# Substitutions in a minibinder directed at a bacterial CDP-paratose 2-epimerase

The target was a bacterial CDP-paratose 2-epimerase.

Target sequence: MTDHLLTRTIVIKRPREEVFEFFADASNLEQITPPELNFHILTTLPIEMRTGTLIDYQLRLYGFPMKWRTEITLWQPPEVFVDTQLKGPYQKWVHRHTFTEIEGRQTQIDDEVIFRLPLEPLSLLGLPLIRRQLDYIFDYRQKKVAELLG

Starting minibinder: SKLEAFLDALENNPDDPESVLTAAKQAVDEYYYYYDNGYDDDDIDEIGFYAYFYVRFFFFFRYLRRR

Modelled complex:
């Protein structure tokens, strides 16, 4: 068993279409990423989002600079999209974003990340530190989304 | 390559964490060279990240091994 799971749920008092459009605009991702990660999109903006879209970006993880290439492997507005790592620090990274409408006025956002570390089993010793960093990143993300949309 | 040497040291020198640390630092230096010069190689990202992670948290890993 080497796949690891991280999940988050938040409810935003906005219609689903508005919430989805916020995430569909790649330029908004910088605002919801902790500033110390120095997140920057390398792909020429604007980006047409659809299944098969490739996005290149750079960031610093634990201060380490890296480039990350992701593919949008599912794009079904306004309900769901999936981004999958093609090039980056993980052996596997699949992030599902699900948007569920509540009574027509609110949106539940569910994040599900399935990830696997490179160089297992030795890398499993660092899993607690990696989970702590991911928790921080997603906690920050949720706070910023609530601030910007709530 | 220094990235490959790190993997070899990690696998073959389990009782010498200082030599593994030295190899990890050299691997990180090699990664920075590739990163700064725009090289795009899938293996570099995985090995480079783990080498950096090993250096960054060396005392954590050394503590676990002593247990």
């Amino acid at each position: 068993m080497t796949d690891h799971l991280l999940t988050r749920t938040i409810v935003i008092k906005r219609p689903r279409e508005e919430v989805f459009e916020f995430f569909a605009d790649a330029s908004n991702l910088e605002q919801i990423t902790p500033p110390e990660l120095n997140f920057h999109i390398l792909t020429t903006l604007p980006i047409e989002m659809r299944t098969g879209t490739l996005i290149d970006y750079q960031l610093r993880l634990y201060g380490f600079p890296m480039k990350w290439r992701t593919e949008i492997t599912l794009w079904q507005p306004p309900e769901v999209f999936v981004d999958t790592q093609l090039k980056g620090p993980y052996q596997k990274w699949v992030h599902r974003h699900t948007f569920t409408e509540i009574e027509g006025r609110q949106t539940q956002i569910d994040d599900e990340v399935i990830f696997r570390l490179p160089l297992e089993p030795l890398s499993l010793l660092g899993l607690p530190l990696i989970r702590r960093q991911l928790d921080y990143i997603f906690d920050y993300r949720q706070k910023k989304v609530a601030e910007l949309l709530g | 390559s220094k990235l490959e040497a790190f993997l070899d040291a990690l696998e073959n020198n389990p009782d010498d964490p200082e030599s593994v640390l030295t190899a990890a630092k050299q691997a990180v230096d090699e990664y920075y060279y590739y990163y700064d010069n725009g090289y795009d190689d899938d293996d570099i990202d995985e090995i480079g990240f783990y080498a950096y992670f090993y250096v960054r948290f060396f005392f954590f890993f050394r503590y676990l091994r002593r247990r």

All structures and binding outcomes described here were predicted computationally, and none was measured experimentally.

## 1. D45Y/F53K

The first mutant carried D45Y/F53K in helix 3 of the starting design, which had no reliable pose and so no assignable contacts. The pair was predicted to impair binding and was discarded. The mutant could not be placed reliably either, leaving the decline unexplained.

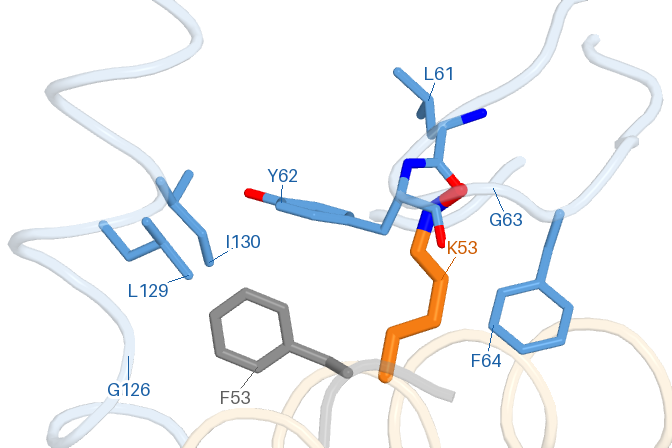
F53K near target Y62, L129 and I130, with the old side chain gray, the new one orange and target residues blue. Each close-up shows one of several predicted models, with close polar atoms joined by dashes; only those that persist from model to model count as bonds in the text.

## 2. L7F/F49L

L7F/F49L added an aromatic ring to helix 1 and removed one from helix 3, again at positions without known contacts. The modelled interaction got weaker, and the starting design remained the incumbent. No trustworthy pose emerged to suggest why.

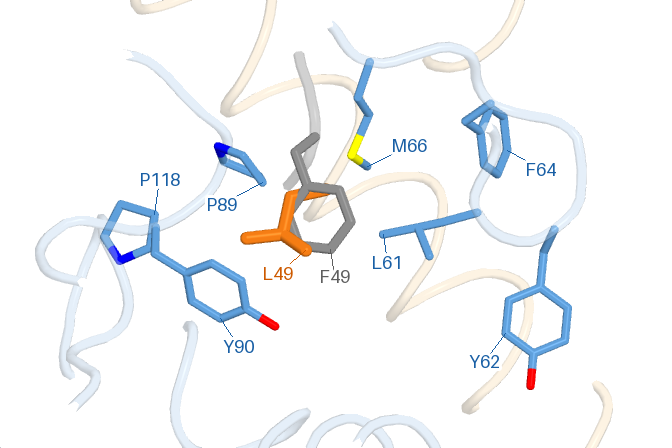
F49L beside target L61, F64, M66 and P89.

## 3. D45I

D45I replaced a helix 3 aspartate whose partners were undefined. The modelled interface improved greatly, and the mutant became the incumbent. The binder now adopted a credible pose, with I45 against target G88. Glycine leaves its backbone exposed, and a branched hydrocarbon could probably cover that surface without the cost of burying a carboxylate.

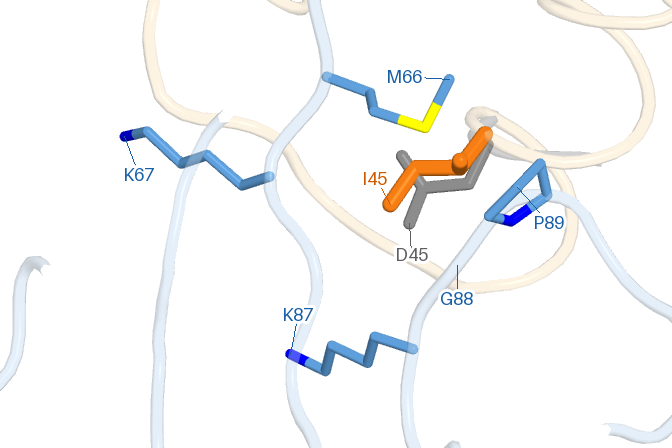
D45I beside target M66, G88 and P89.

## 4. Y32F/Y52L

Y32F/Y52L altered two tyrosines. Y32 in helix 2 had rested on target P65, while Y52 in helix 3 had packed against target Y62 and F64 and hydrogen-bonded to the Y62 backbone. The substitutions were predicted to diminish binding and were dropped. Both new residues kept their packing partners, but leucine could not make the hydrogen bond. That loss may have mattered, although polar contacts also shifted elsewhere.

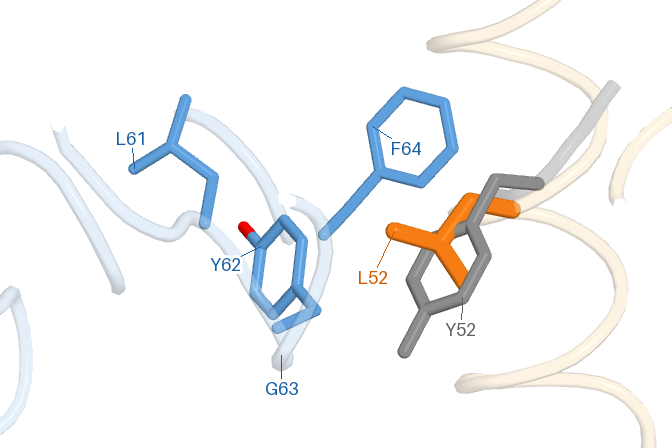
Y52L beside target Y62 and F64.

## 5. F6L/E46F

In F6L/E46F, the original F6 of helix 1 had no stable partner, and E46 of helix 3 had touched target P118. The modelled interface deteriorated sharply, so the incumbent stood. The pose became uncertain. A bulky ring may have fitted poorly beside the target's loops, but its effect was not separated from that of F6L.

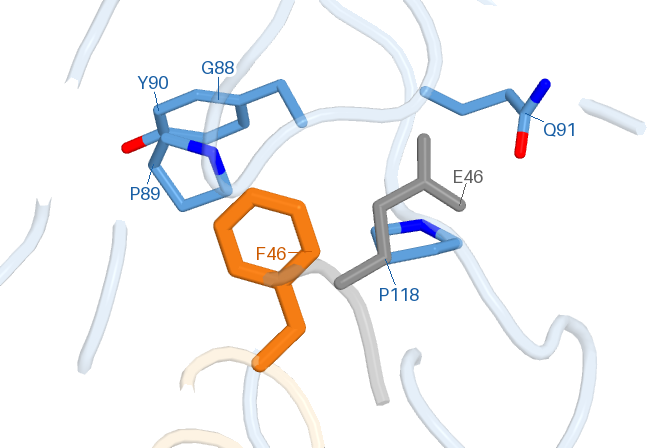
E46F near target P89, Y90 and P118.

## 6. E46Q/Y50Q

E46Q/Y50Q placed two glutamines in helix 3. E46 had contacted target P118, and Y50 had packed against target L119 and S123 while hydrogen-bonding to the backbone of L122 and S123. The modelled interaction got stronger, and both substitutions were kept.

Q46 lay against target P89 and P118 and hydrogen-bonded to the backbone of Y90, and binder I45 also reached P89. Q50 retained only target L119. A neutral amide can donate hydrogen bonds, which glutamate normally cannot, and this may have outweighed the tyrosine's lost bonds.

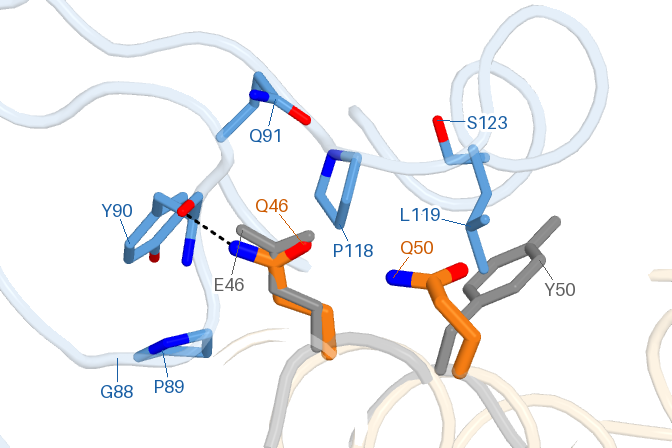
E46Q/Y50Q with target P89, Y90, P118, L119 and S123.

## 7. L10V/D42S

L10V/D42S shortened L10 in helix 1, which had touched target L122, and D42 in helix 3, which had lain against target K87. This combination was predicted to improve binding and was carried forward. V10 kept its partner, and binder F6 joined it there. S42 and Q46 both hydrogen-bonded to the backbone of target G88, and I45 reached target M66. The small serine plausibly let helix 3 settle closer, although V10 may have contributed.

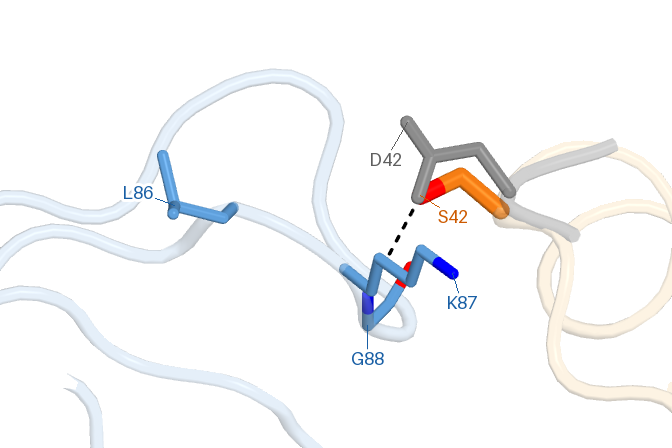
D42S beside target L86, K87 and G88.

## 8. L7I/S42K

L7I/S42K changed a helix 1 leucine resting on target L119 and the serine bonded to target G88. The modelled interface was essentially unchanged in quality, and the incumbent was retained. I7 still met L119, whereas K42 only grazed target L86, K87 and G88. New packing, including binder Q46 against target Y90, may have offset the lost hydrogen bonds to G88.

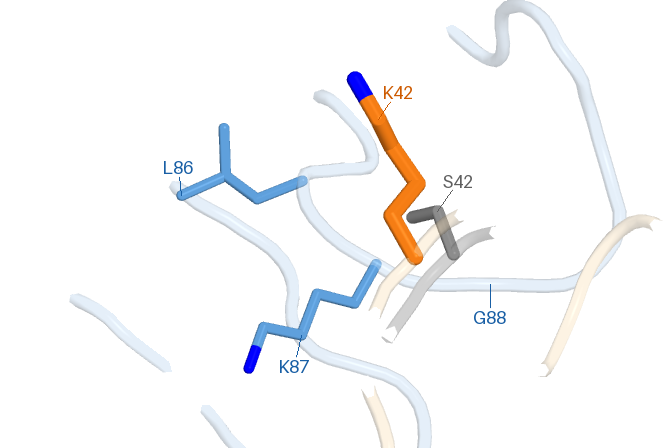
S42K near target L86, K87 and G88.

## 9. D15G

D15G removed the side chain of a binder loop residue with no persistent target contact. Predicted binding stayed about level, and the substitution was not adopted. The glycine also had no steady partner, consistent with a position outside the interface.

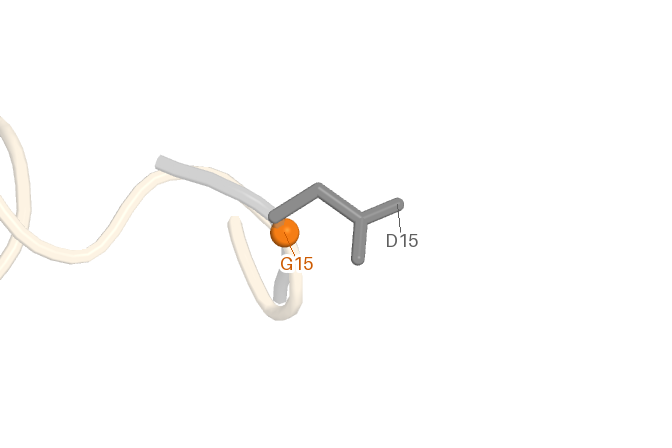
D15G, with no target residue near enough to be drawn.

## 10. S42D/I45G

S42D/I45G replaced the serine bonded to target G88 and the isoleucine covering target M66, G88 and P89. The modelled interaction got much weaker, and the mutant was rejected. D42 only brushed target L86 and K87, G45 scarcely reached target F64 and P89, and binder Q46 lost its bond to G88. Since aspartate had been tolerated at position 42 earlier, the missing isoleucine side chain was the likelier main cause.

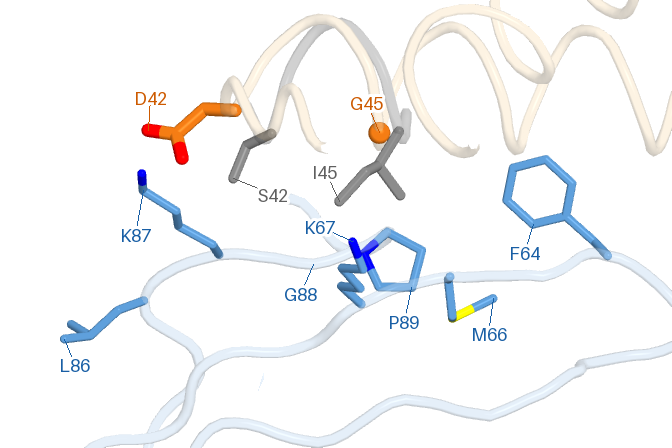
S42D/I45G with target M66, K87, G88 and P89.

## 11. Y52E

Y52E exchanged the tyrosine that lay against target Y62 and F64 and bonded to the Y62 backbone. On its own, it was predicted to impair binding severely, and it was discarded. E52 held only F64, and binder S42 lost its bond to target G88. A carboxylate probably suited this site poorly, offering neither a broad nonpolar face nor a hydrogen-bond donor.

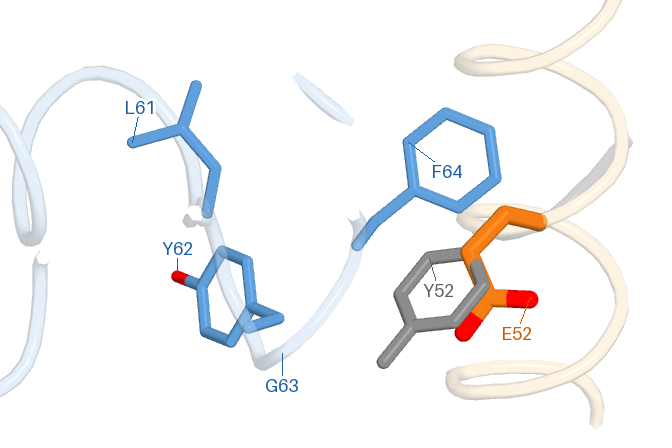
Y52E beside target Y62 and F64.

## 12. R65Q

R65Q neutralized a helix 4 arginine that made no lasting contact with the target. The modelled interaction was about as strong as before, so arginine stayed. Q65 merely skimmed target L125, suggesting a peripheral position where charge mattered little.

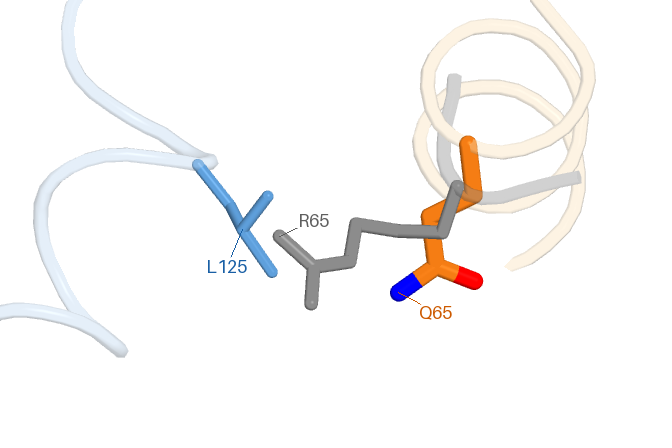
R65Q near target L125.

## 13. S42D/I45G/Q50Y

S42D/I45G/Q50Y ran along helix 3, where S42 had bonded to target G88, I45 had covered target M66, G88 and P89, and Q50 had met target L119 and S123. The modelled interface deteriorated markedly, and none of the substitutions was kept. D42 touched target K87 and Y50 spread over target P118, L119 and S123, but G45 had no stable partner. The larger residue at position 50 apparently could not make up for the packing lost at 45.

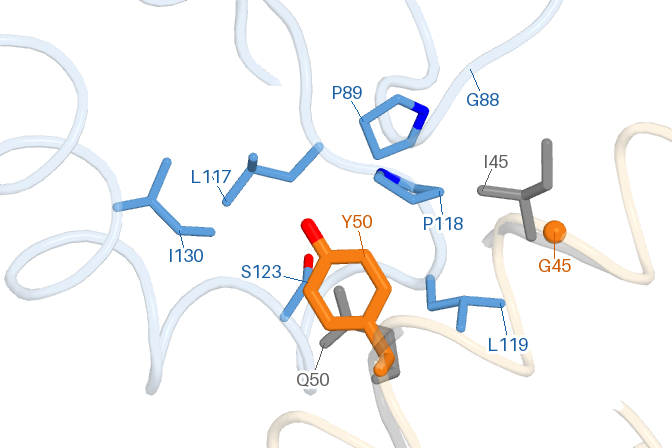
I45G/Q50Y with target G88, P89, P118, L119 and S123.

## 14. Y35R/Q50E

Y35R/Q50E introduced charges where Y35 of helix 2 had packed against target P65 and M66, and Q50 against target L119 and S123. The pair was predicted to diminish binding greatly and was set aside. No dependable pose remained. Either charge may have been costly to bury against these mostly nonpolar partners.

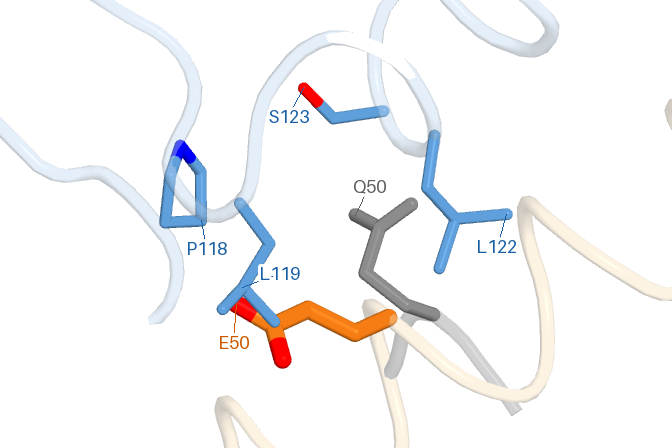
Q50E, superimposed on the incumbent's pose, near target L119 and S123.

## 15. Y32V/Y52G

Y32V/Y52G removed the ring resting on target P65 and the ring engaging target Y62 and F64. The incumbent survived, as the modelled interaction got far weaker. V32 made no consistent contact, G52 hardly reached F64, and binder S42 and I45 lost their holds on target G88 and M66, respectively. The smaller residues probably left the target's aromatic patch poorly covered, though the loss could not be apportioned between them.

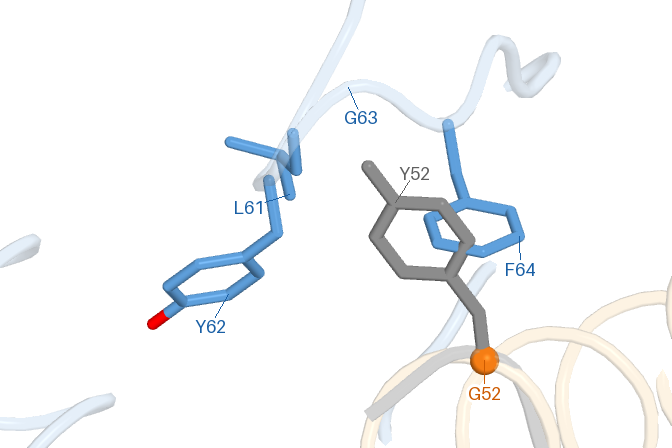
Y52G beside target Y62 and F64.

## 16. I45A/F49E/Y52H

I45A/F49E/Y52H altered one face of helix 3. I45 had covered target M66, G88 and P89; F49 had sat among target L61, F64, M66 and P89; and Y52 had engaged target Y62 and F64. The modelled interface deteriorated drastically, and the mutant was dropped. It could no longer be positioned with confidence, plausibly because a charge faced a hydrophobic patch while the flanking side chains shrank.

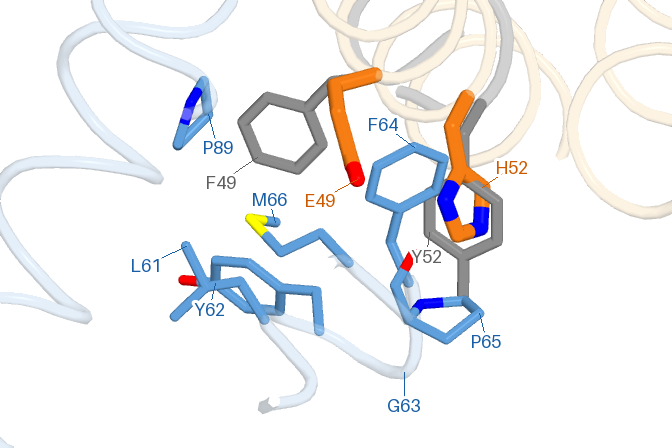
F49E/Y52H, superimposed on the incumbent's pose, with target L61, Y62, F64, M66 and P89.

## 17. Q46K/Q50Y

Q46K/Q50Y replaced both helix 3 glutamines. Q46 had bonded to the backbone of target G88 and Y90 and touched P89 and P118, while Q50 had met target L119 and S123. The substitutions were predicted to impair binding, so the glutamines stayed. K46 lay against target Q91 and P118 without those bonds, and binder S42 also lost its bond to G88. Y50 added target P118 and I130, but this packing seemingly did not repay the lost polar contacts.

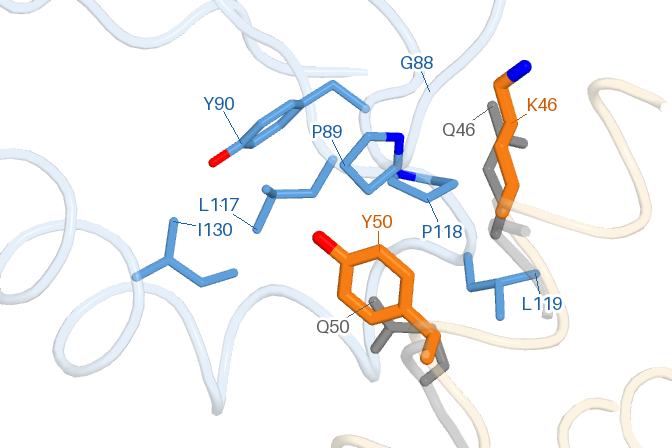
Q46K/Q50Y with target G88, Y90, P118, L119 and I130.

## 18. L7K/E11K/F53L

L7K/E11K/F53L put lysines in helix 1, where L7 had touched target L119 and E11 had no regular partner. It also trimmed F53 in helix 3, which had contacted target Y62, G126, L129 and I130. Together the substitutions were predicted to boost binding, and all were retained.

K7 still packed against target L119, presumably through its methylene groups, and K11 remained free. L53 kept only target Y62, while binder F49 reached target I130. The hydrogen bond from S42 moved to the backbone of target L86, and Q46 traded its bond to target G88 for packing against Y90. Repacking around the smaller leucine or the added positive charge may have helped, but the contacts did not settle which.

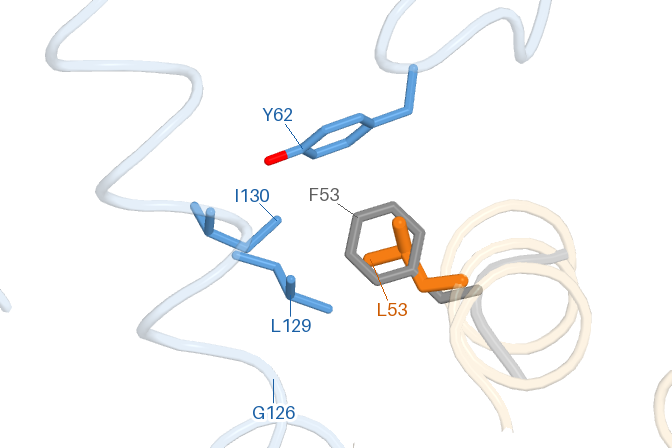
F53L with target Y62, G126, L129 and I130.

## The resulting design and the target's preferences

The best design carried L7K/L10V/E11K/D42S/D45I/E46Q/Y50Q/F53L. Its interface was modelled with confidence, and it was predicted to bind far better than the starting design.

Final sequence: SKLEAFKDAVKNNPDDPESVLTAAKQAVDEYYYYYDNGYDDSDIIQIGFQAYLYVRFFFFFRYLRRR

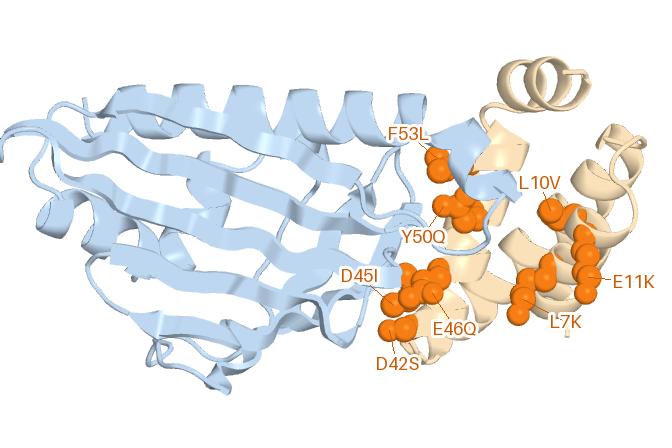
The final complex, with the target pale blue, the binder pale orange and side chains that differ from the start as orange spheres.

The predictions favored a largely nonpolar face on binder helix 3: isoleucine at 45 over target M66, G88 and P89, phenylalanine at 49 among target L61, F64 and M66, and tyrosine at 52 to supply both a ring and a hydrogen bond at target Y62. Single substitutions supported the choices at 45 and 52, whereas 49 was varied only in combination.

Beside this face, the favored residues were neutral and polar, although each arrived with another substitution. Glutamine at 46 and serine at the more tolerant position 42 bonded to the target backbone, and glutamine at 50 lay against target L119 and S123. Leucine sufficed at 53. Binder Y31, Y32 and Y35 covered target F64 to M66, and binder D40 formed a salt bridge with target K87. Binder F6, V10, F57, F60 and F61 met the hydrophobic target helix spanning L122 to L129.

The predictions disfavored aspartate or very small residues at 45 and every replacement tried for Y52. On the less direct evidence of combined substitutions, they also argued against charges at 35, 46, 49 and 50, and against a bulky ring at 46.